# Shaping a minibinder against a GntR helix-turn-helix protein

The starting design is a 90-residue helical minibinder that rests two helices against its target, the regulatory protein GntR HTH from Actinomycetes.

Target: MLLRIDPTSPTPLFDQLAQAIRGGLAAGEIAPGDRLPAARELAASLGINMHTVLRSYAALRDDGVIHLRRGRGAVVVDAPPGRLEIREAAAQLLAAGRRNGLSLNQIHEALDEGANS

Starting design: SKLELEIAKAEALIDLTSEYEILGLEMLDSLEALKADEKEVSEVFENVLEKEIKKMMKEIKKAKSVDEIIEIVAKYKKKIKKKLAELEAQ

Binder helix 1 crosses a hydrophobic patch formed by target L54, A58 and L68, while helix 2 covers target M50 and H51. Around them, acidic binder residues pair with target R55, R61 and R70. All structures and outcomes here are computed predictions about the interface, not measurements.

## Helix 1 and the hydrophobic patch

The first substitution is G24->K, at a binder glycine that only grazes target L54. Of the two designs, the original is predicted to bind far better. The variant has no reliable pose, perhaps because a long, charged side chain cannot fit against this nonpolar surface.

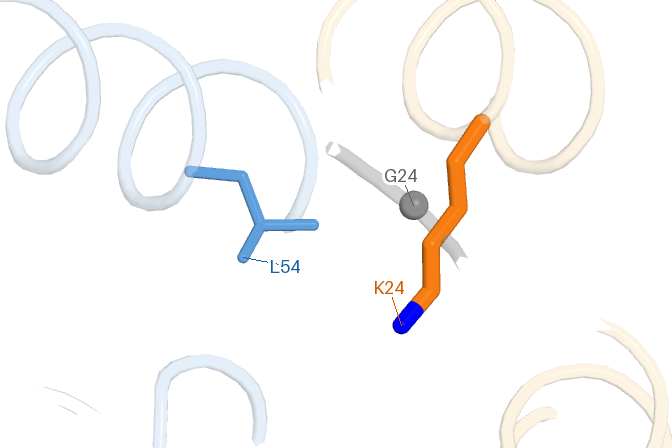
G24->K beside target L54, with the old side chain gray, the new one orange and target residues blue. Only one of the repeated predictions is pictured each time, with dashes for its possible hydrogen bonds; the text goes by what most predictions agree on, which may be fewer bonds.

Binder L25 lies against target L54, A58 and L68. With L25->F in place, predicted binding falls. The ring also reaches target Y57, but contacts with target G71, H51 and M50 are lost elsewhere, suggesting that its bulk shifts the binder.

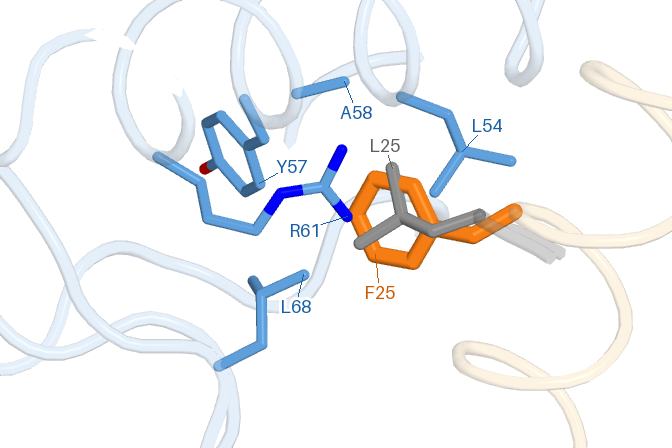
L25->F among target L54, Y57, A58, R61 and L68.

Through I22->Y, the binder is modified where it leans on target R70, and its predicted affinity falls. Tyrosine meets the same arginine, so the contacts leave the loss unexplained.

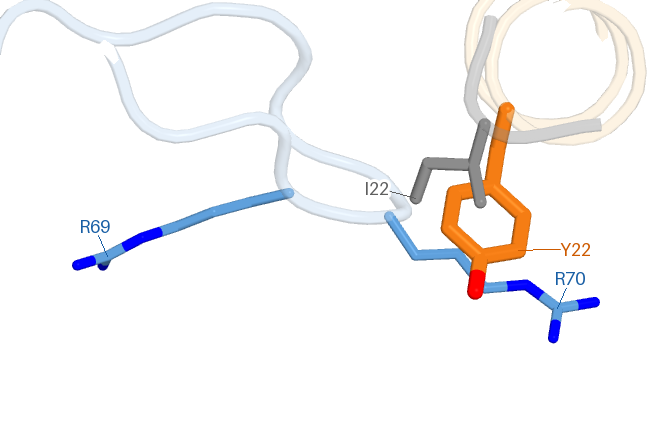
I22->Y beside target R69 and R70.

L25->I returns to the leucine on target L54, A58 and L68. Of the two designs, the variant is the better predicted binder, and it becomes the working design. Isoleucine keeps the same partners, while binder E38 settles against target H51 and binder L28 leaves target L54. Given the phenylalanine result, shape probably matters more here than added size.

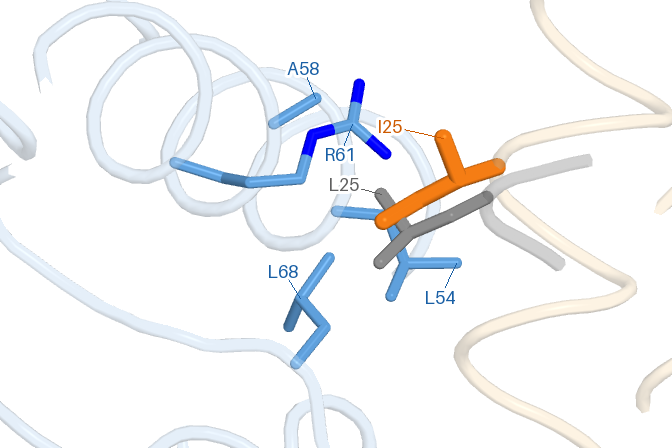
L25->I among target L54, A58, R61 and L68.

Binder L28 now rests on target R55. With L28->R in place, predicted binding falls sharply. No dependable pose emerges, plausibly because the two arginines repel each other.

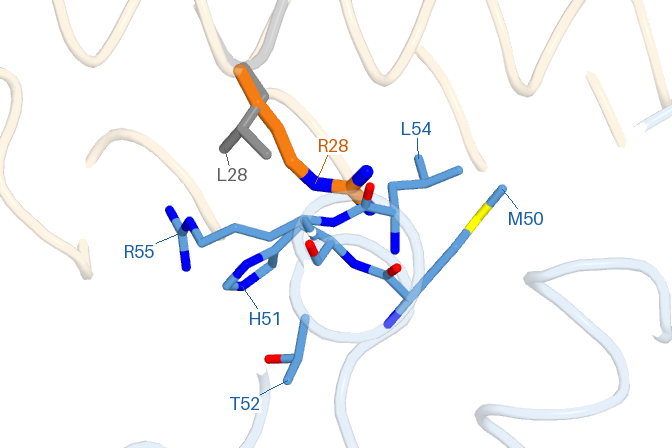
L28->R laid onto the earlier design's pose, near target M50, H51, L54 and R55.

## The R70 loop and the M50–H51 surface

E19->D and G24->L alter a binder glutamate salt-bridged to target R70 and the glycine near target L54. Predicted affinity drops steeply. D19 trades the bridge for a hydrogen bond to the target G71 backbone, and L24 contacts target M50 and L54. Crowding at position 24 would fit the lysine result, but neither substitution is isolated.

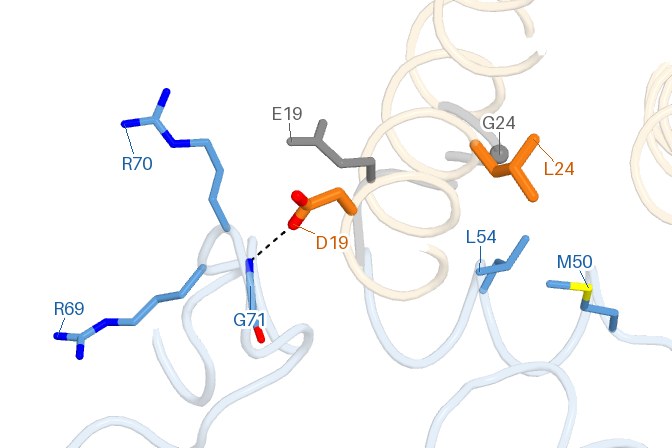
E19->D and G24->L with target M50, L54, R70 and G71.

E19->G removes that same bridge to target R70, while L49->Y replaces a binder leucine on target M50. Of the two designs, the working design is predicted to bind far better. The variant cannot be placed with confidence. Glycine may loosen the helix, or tyrosine may be too large.

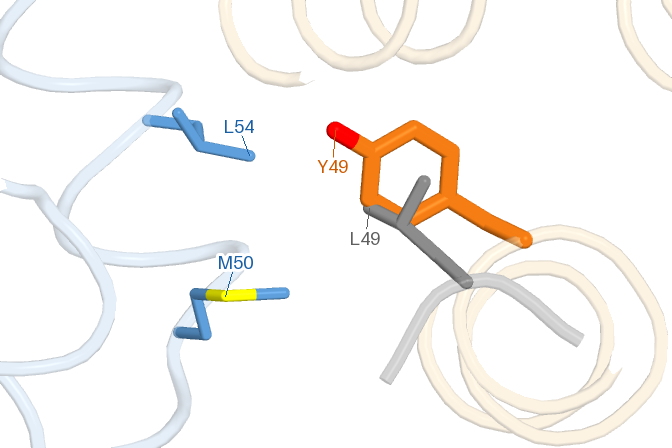
L49->Y beside target M50 and L54.

With E19->Q alone, neutralizing the binder's partner for target R70, predicted binding stays about level. Q19 still lies against the arginine without a salt bridge, so that charge seems dispensable. The working design keeps E19.

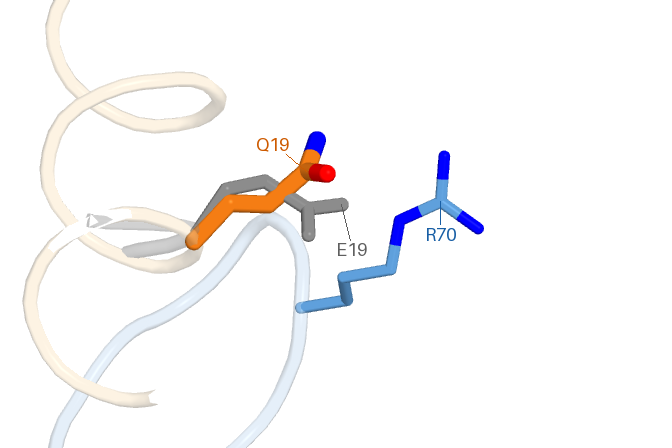
E19->Q beside target R70.

Through V41->I and L84->E, the binder changes at a valine on target H51 and a helix 3 leucine that scarcely reaches target R70. Its predicted affinity rises, and both substitutions are carried forward. I41 stays on the histidine, and E84 forms a salt bridge with the arginine. Fuller packing, the new charge pair or both could be responsible.

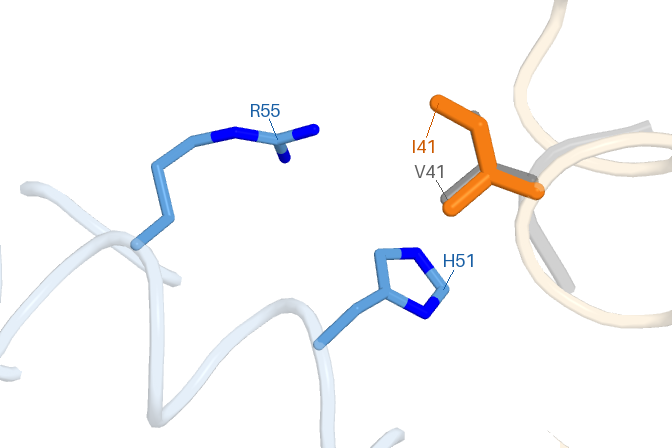
V41->I beside target H51 and R55.

## Backbone contacts and the interface rim

Binder E21 hydrogen-bonds to the target A39 backbone and touches target L54, while binder I41 covers target H51. Between the working design and an E21->Q, I41->T variant, the prediction favors the working design. Q21 keeps the hydrogen bond but swaps target L54 for Y57, and T41 remains on the histidine. The cost may lie in lost charge, lost nonpolar surface or both.

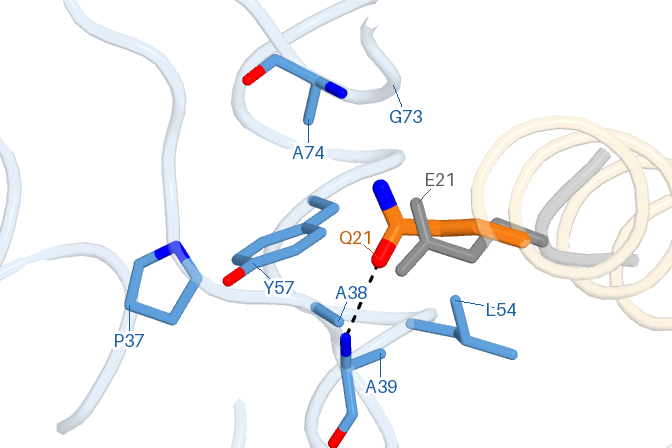
E21->Q among target A38, A39, L54 and Y57.

Binder I14 brushes target R35 and G71, and binder E84 pairs with target R70. With I14->Y and E84->Q in place, predicted binding falls. Y14 lies against target R35, G71 and R72 and hydrogen-bonds to the R72 backbone, whereas Q84 has no lasting contact. The lost salt bridge may outweigh these gains, though the effects are not separated.

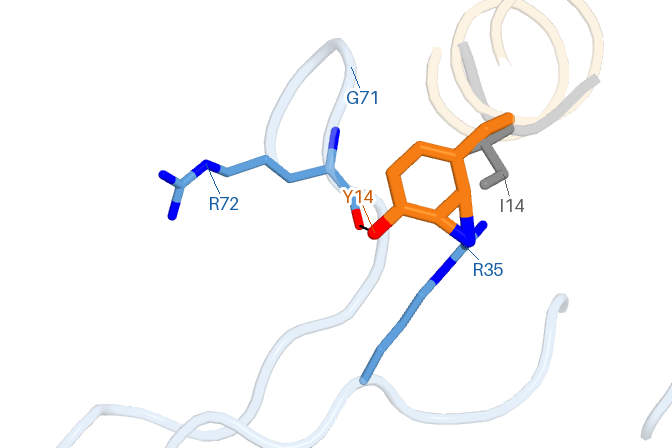
I14->Y beside target R35, G71 and R72.

D15->E and E21->L modify a binder aspartate at the edge of target G71 and the glutamate bonded to target A39. Predicted affinity falls. E15 stays marginal, while L21 moves to target Y57, G73 and A74. Leucine's side chain cannot hydrogen-bond to the backbone, a likely but unproven cause.

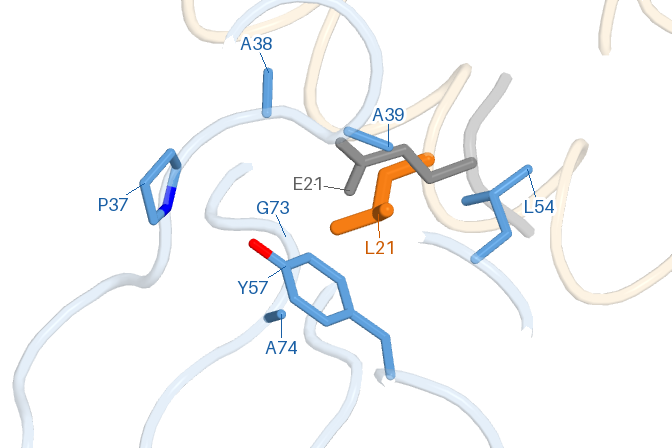
E21->L among target A39, Y57, G73 and A74.

E50->P and M57->I replace a binder glutamate on target M50 and a binder methionine just within reach of target R40. Of the two designs, the working design is by far the better predicted binder. Both new residues make only glancing contact. Proline may distort helix 2, although it is not tested alone.

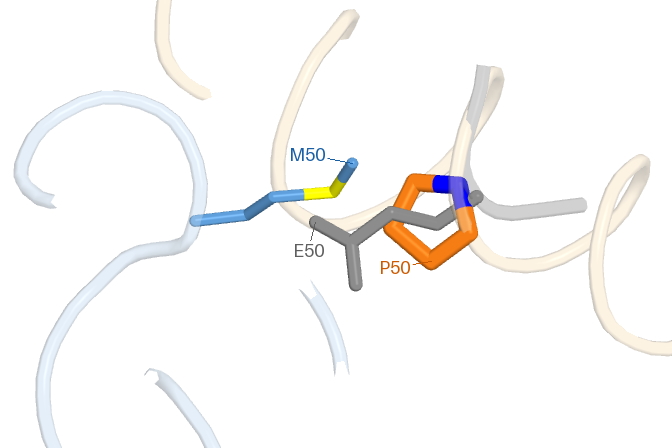
E50->P beside target M50.

Binder E38 hydrogen-bonds to target H51 and pairs with target R55. With E38->D in place, predicted binding stays roughly level. The shorter acid only skims target N49 and H51, suggesting that the original polar links contribute little. E38 is retained.

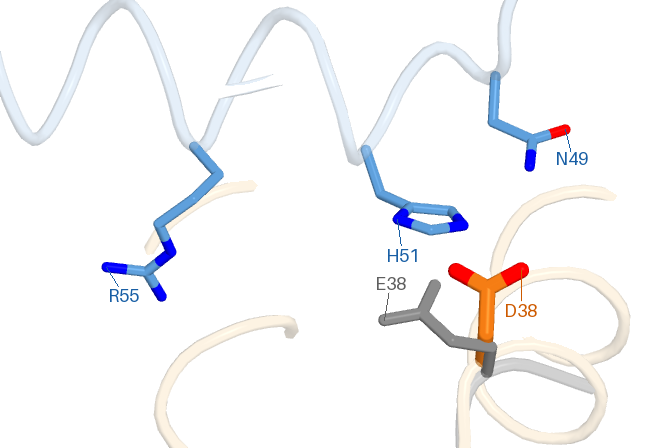
E38->D near target N49, H51 and R55.

Through I14->V, the binder is trimmed where it brushes target R35 and G71, and its predicted affinity holds steady. Valine is equally peripheral, so there is probably little packing to lose. I14 stays.

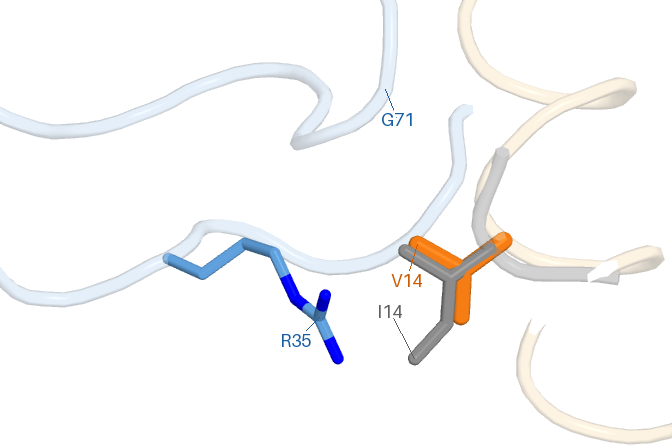
I14->V near target R35 and G71.

E21->D shortens the binder acid that bonds to the target A39 backbone and touches target L54. Of the two designs, the variant is predicted to bind better, and it becomes the working design. D21 keeps those contacts and adds target A38. Nearby, binder S18 shifts from target R70 to R72, binder E19 takes over its hydrogen bond to target G71, and binder I22 gains target L68. A shorter acid may let helix 1 seat more snugly.

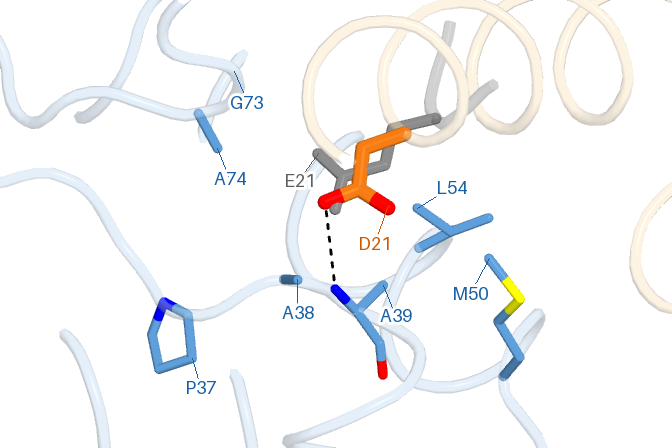
E21->D among target P37, A38, A39 and L54.

Binder E32 forms a salt bridge with target R55. With E32->A in place, predicted binding is about unchanged. Alanine makes no persistent contact, so the bridge seems expendable, perhaps because binder E38 also pairs with that arginine. The working design keeps E32.

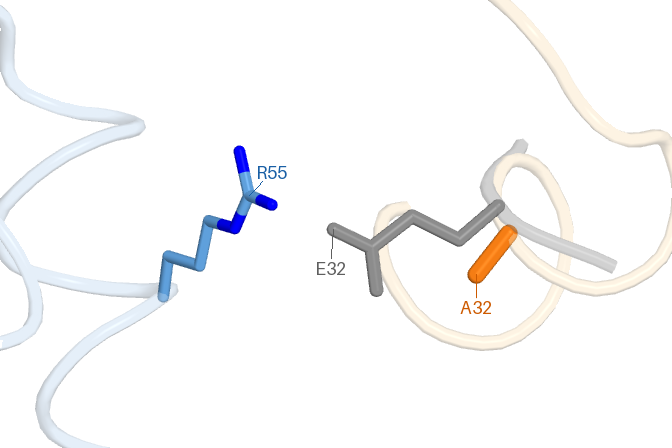
E32->A near target R55.

Binder I14 now grazes target R35, while binder E19 links to target R70 and the G71 backbone. Through I14->W and E19->Y, both become aromatic, and predicted affinity holds steady. W14 rests on target R35 and Y19 on target R70, but the glutamate's polar links disappear, as does the bridge from binder D29 to target R61. Gains and losses may cancel, and neither substitution is kept.

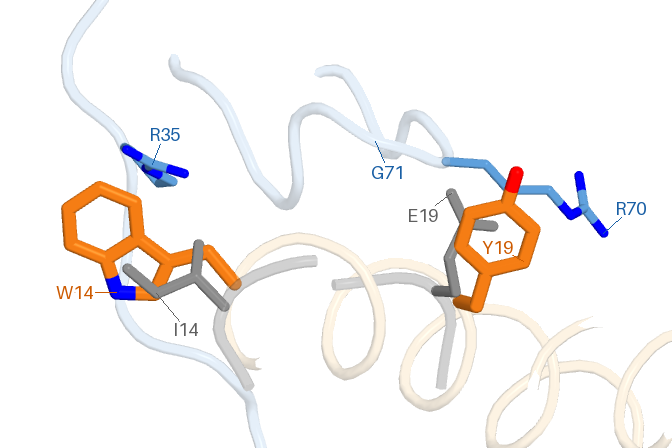
I14->W and E19->Y with target R35, R70 and G71.

D21->E lengthens the binder acid on target A38, A39 and L54, while L49->F enlarges the leucine on target M50. Of the two designs, the working design is the better predicted binder. E21 keeps the backbone bond but loses target A38, and F49 stays on the methionine. Undoing the earlier gain at position 21 could explain the drop, leaving the ring's effect unknown.

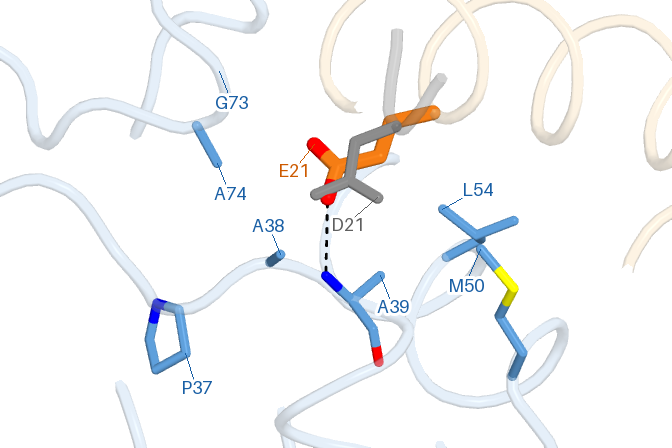
D21->E among target A38, A39, M50 and L54.

## The whole interface

The best design carries E21->D, L25->I, V41->I and L84->E. Its modelled interface is confident, and it is predicted to bind far better than the start.

Final design: SKLELEIAKAEALIDLTSEYDILGIEMLDSLEALKADEKEISEVFENVLEKEIKKMMKEIKKAKSVDEIIEIVAKYKKKIKKKEAELEAQ

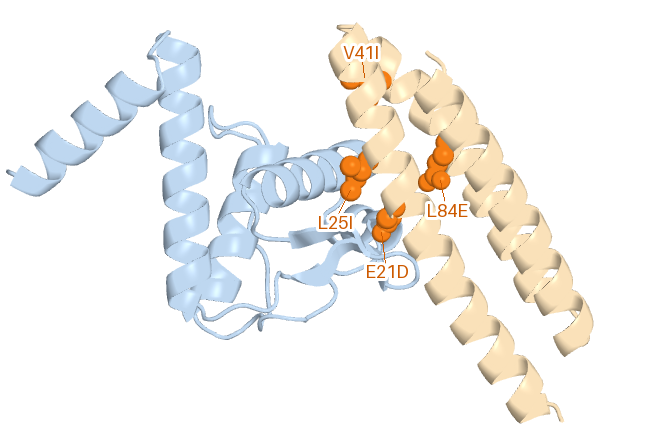
The final complex, with the target pale blue, the binder pale orange and side chains that differ from the start as orange spheres.

The predictions favor a closely fitted nonpolar center with acids around it. The clearest preferences are isoleucine at binder position 25, against target L54 and L68, and aspartate at position 21, bonded to the target A39 backbone. Isoleucine at 41 on target H51 and glutamate at 84 opposite target R70 are favored as a pair. Binder I22, L28, F45, L49 and I53 complete the nonpolar face, while the salt bridges from binder positions 19, 32 and 38 each appear dispensable.

On the binder, the predictions argue against tyrosine at 22, phenylalanine at 25 and especially a positive charge at 24 or 28. With less certainty, they favor keeping glycine at 24 and avoiding proline in helix 2. Against this target, a side chain that fits appears to be worth more than one that simply touches more residues.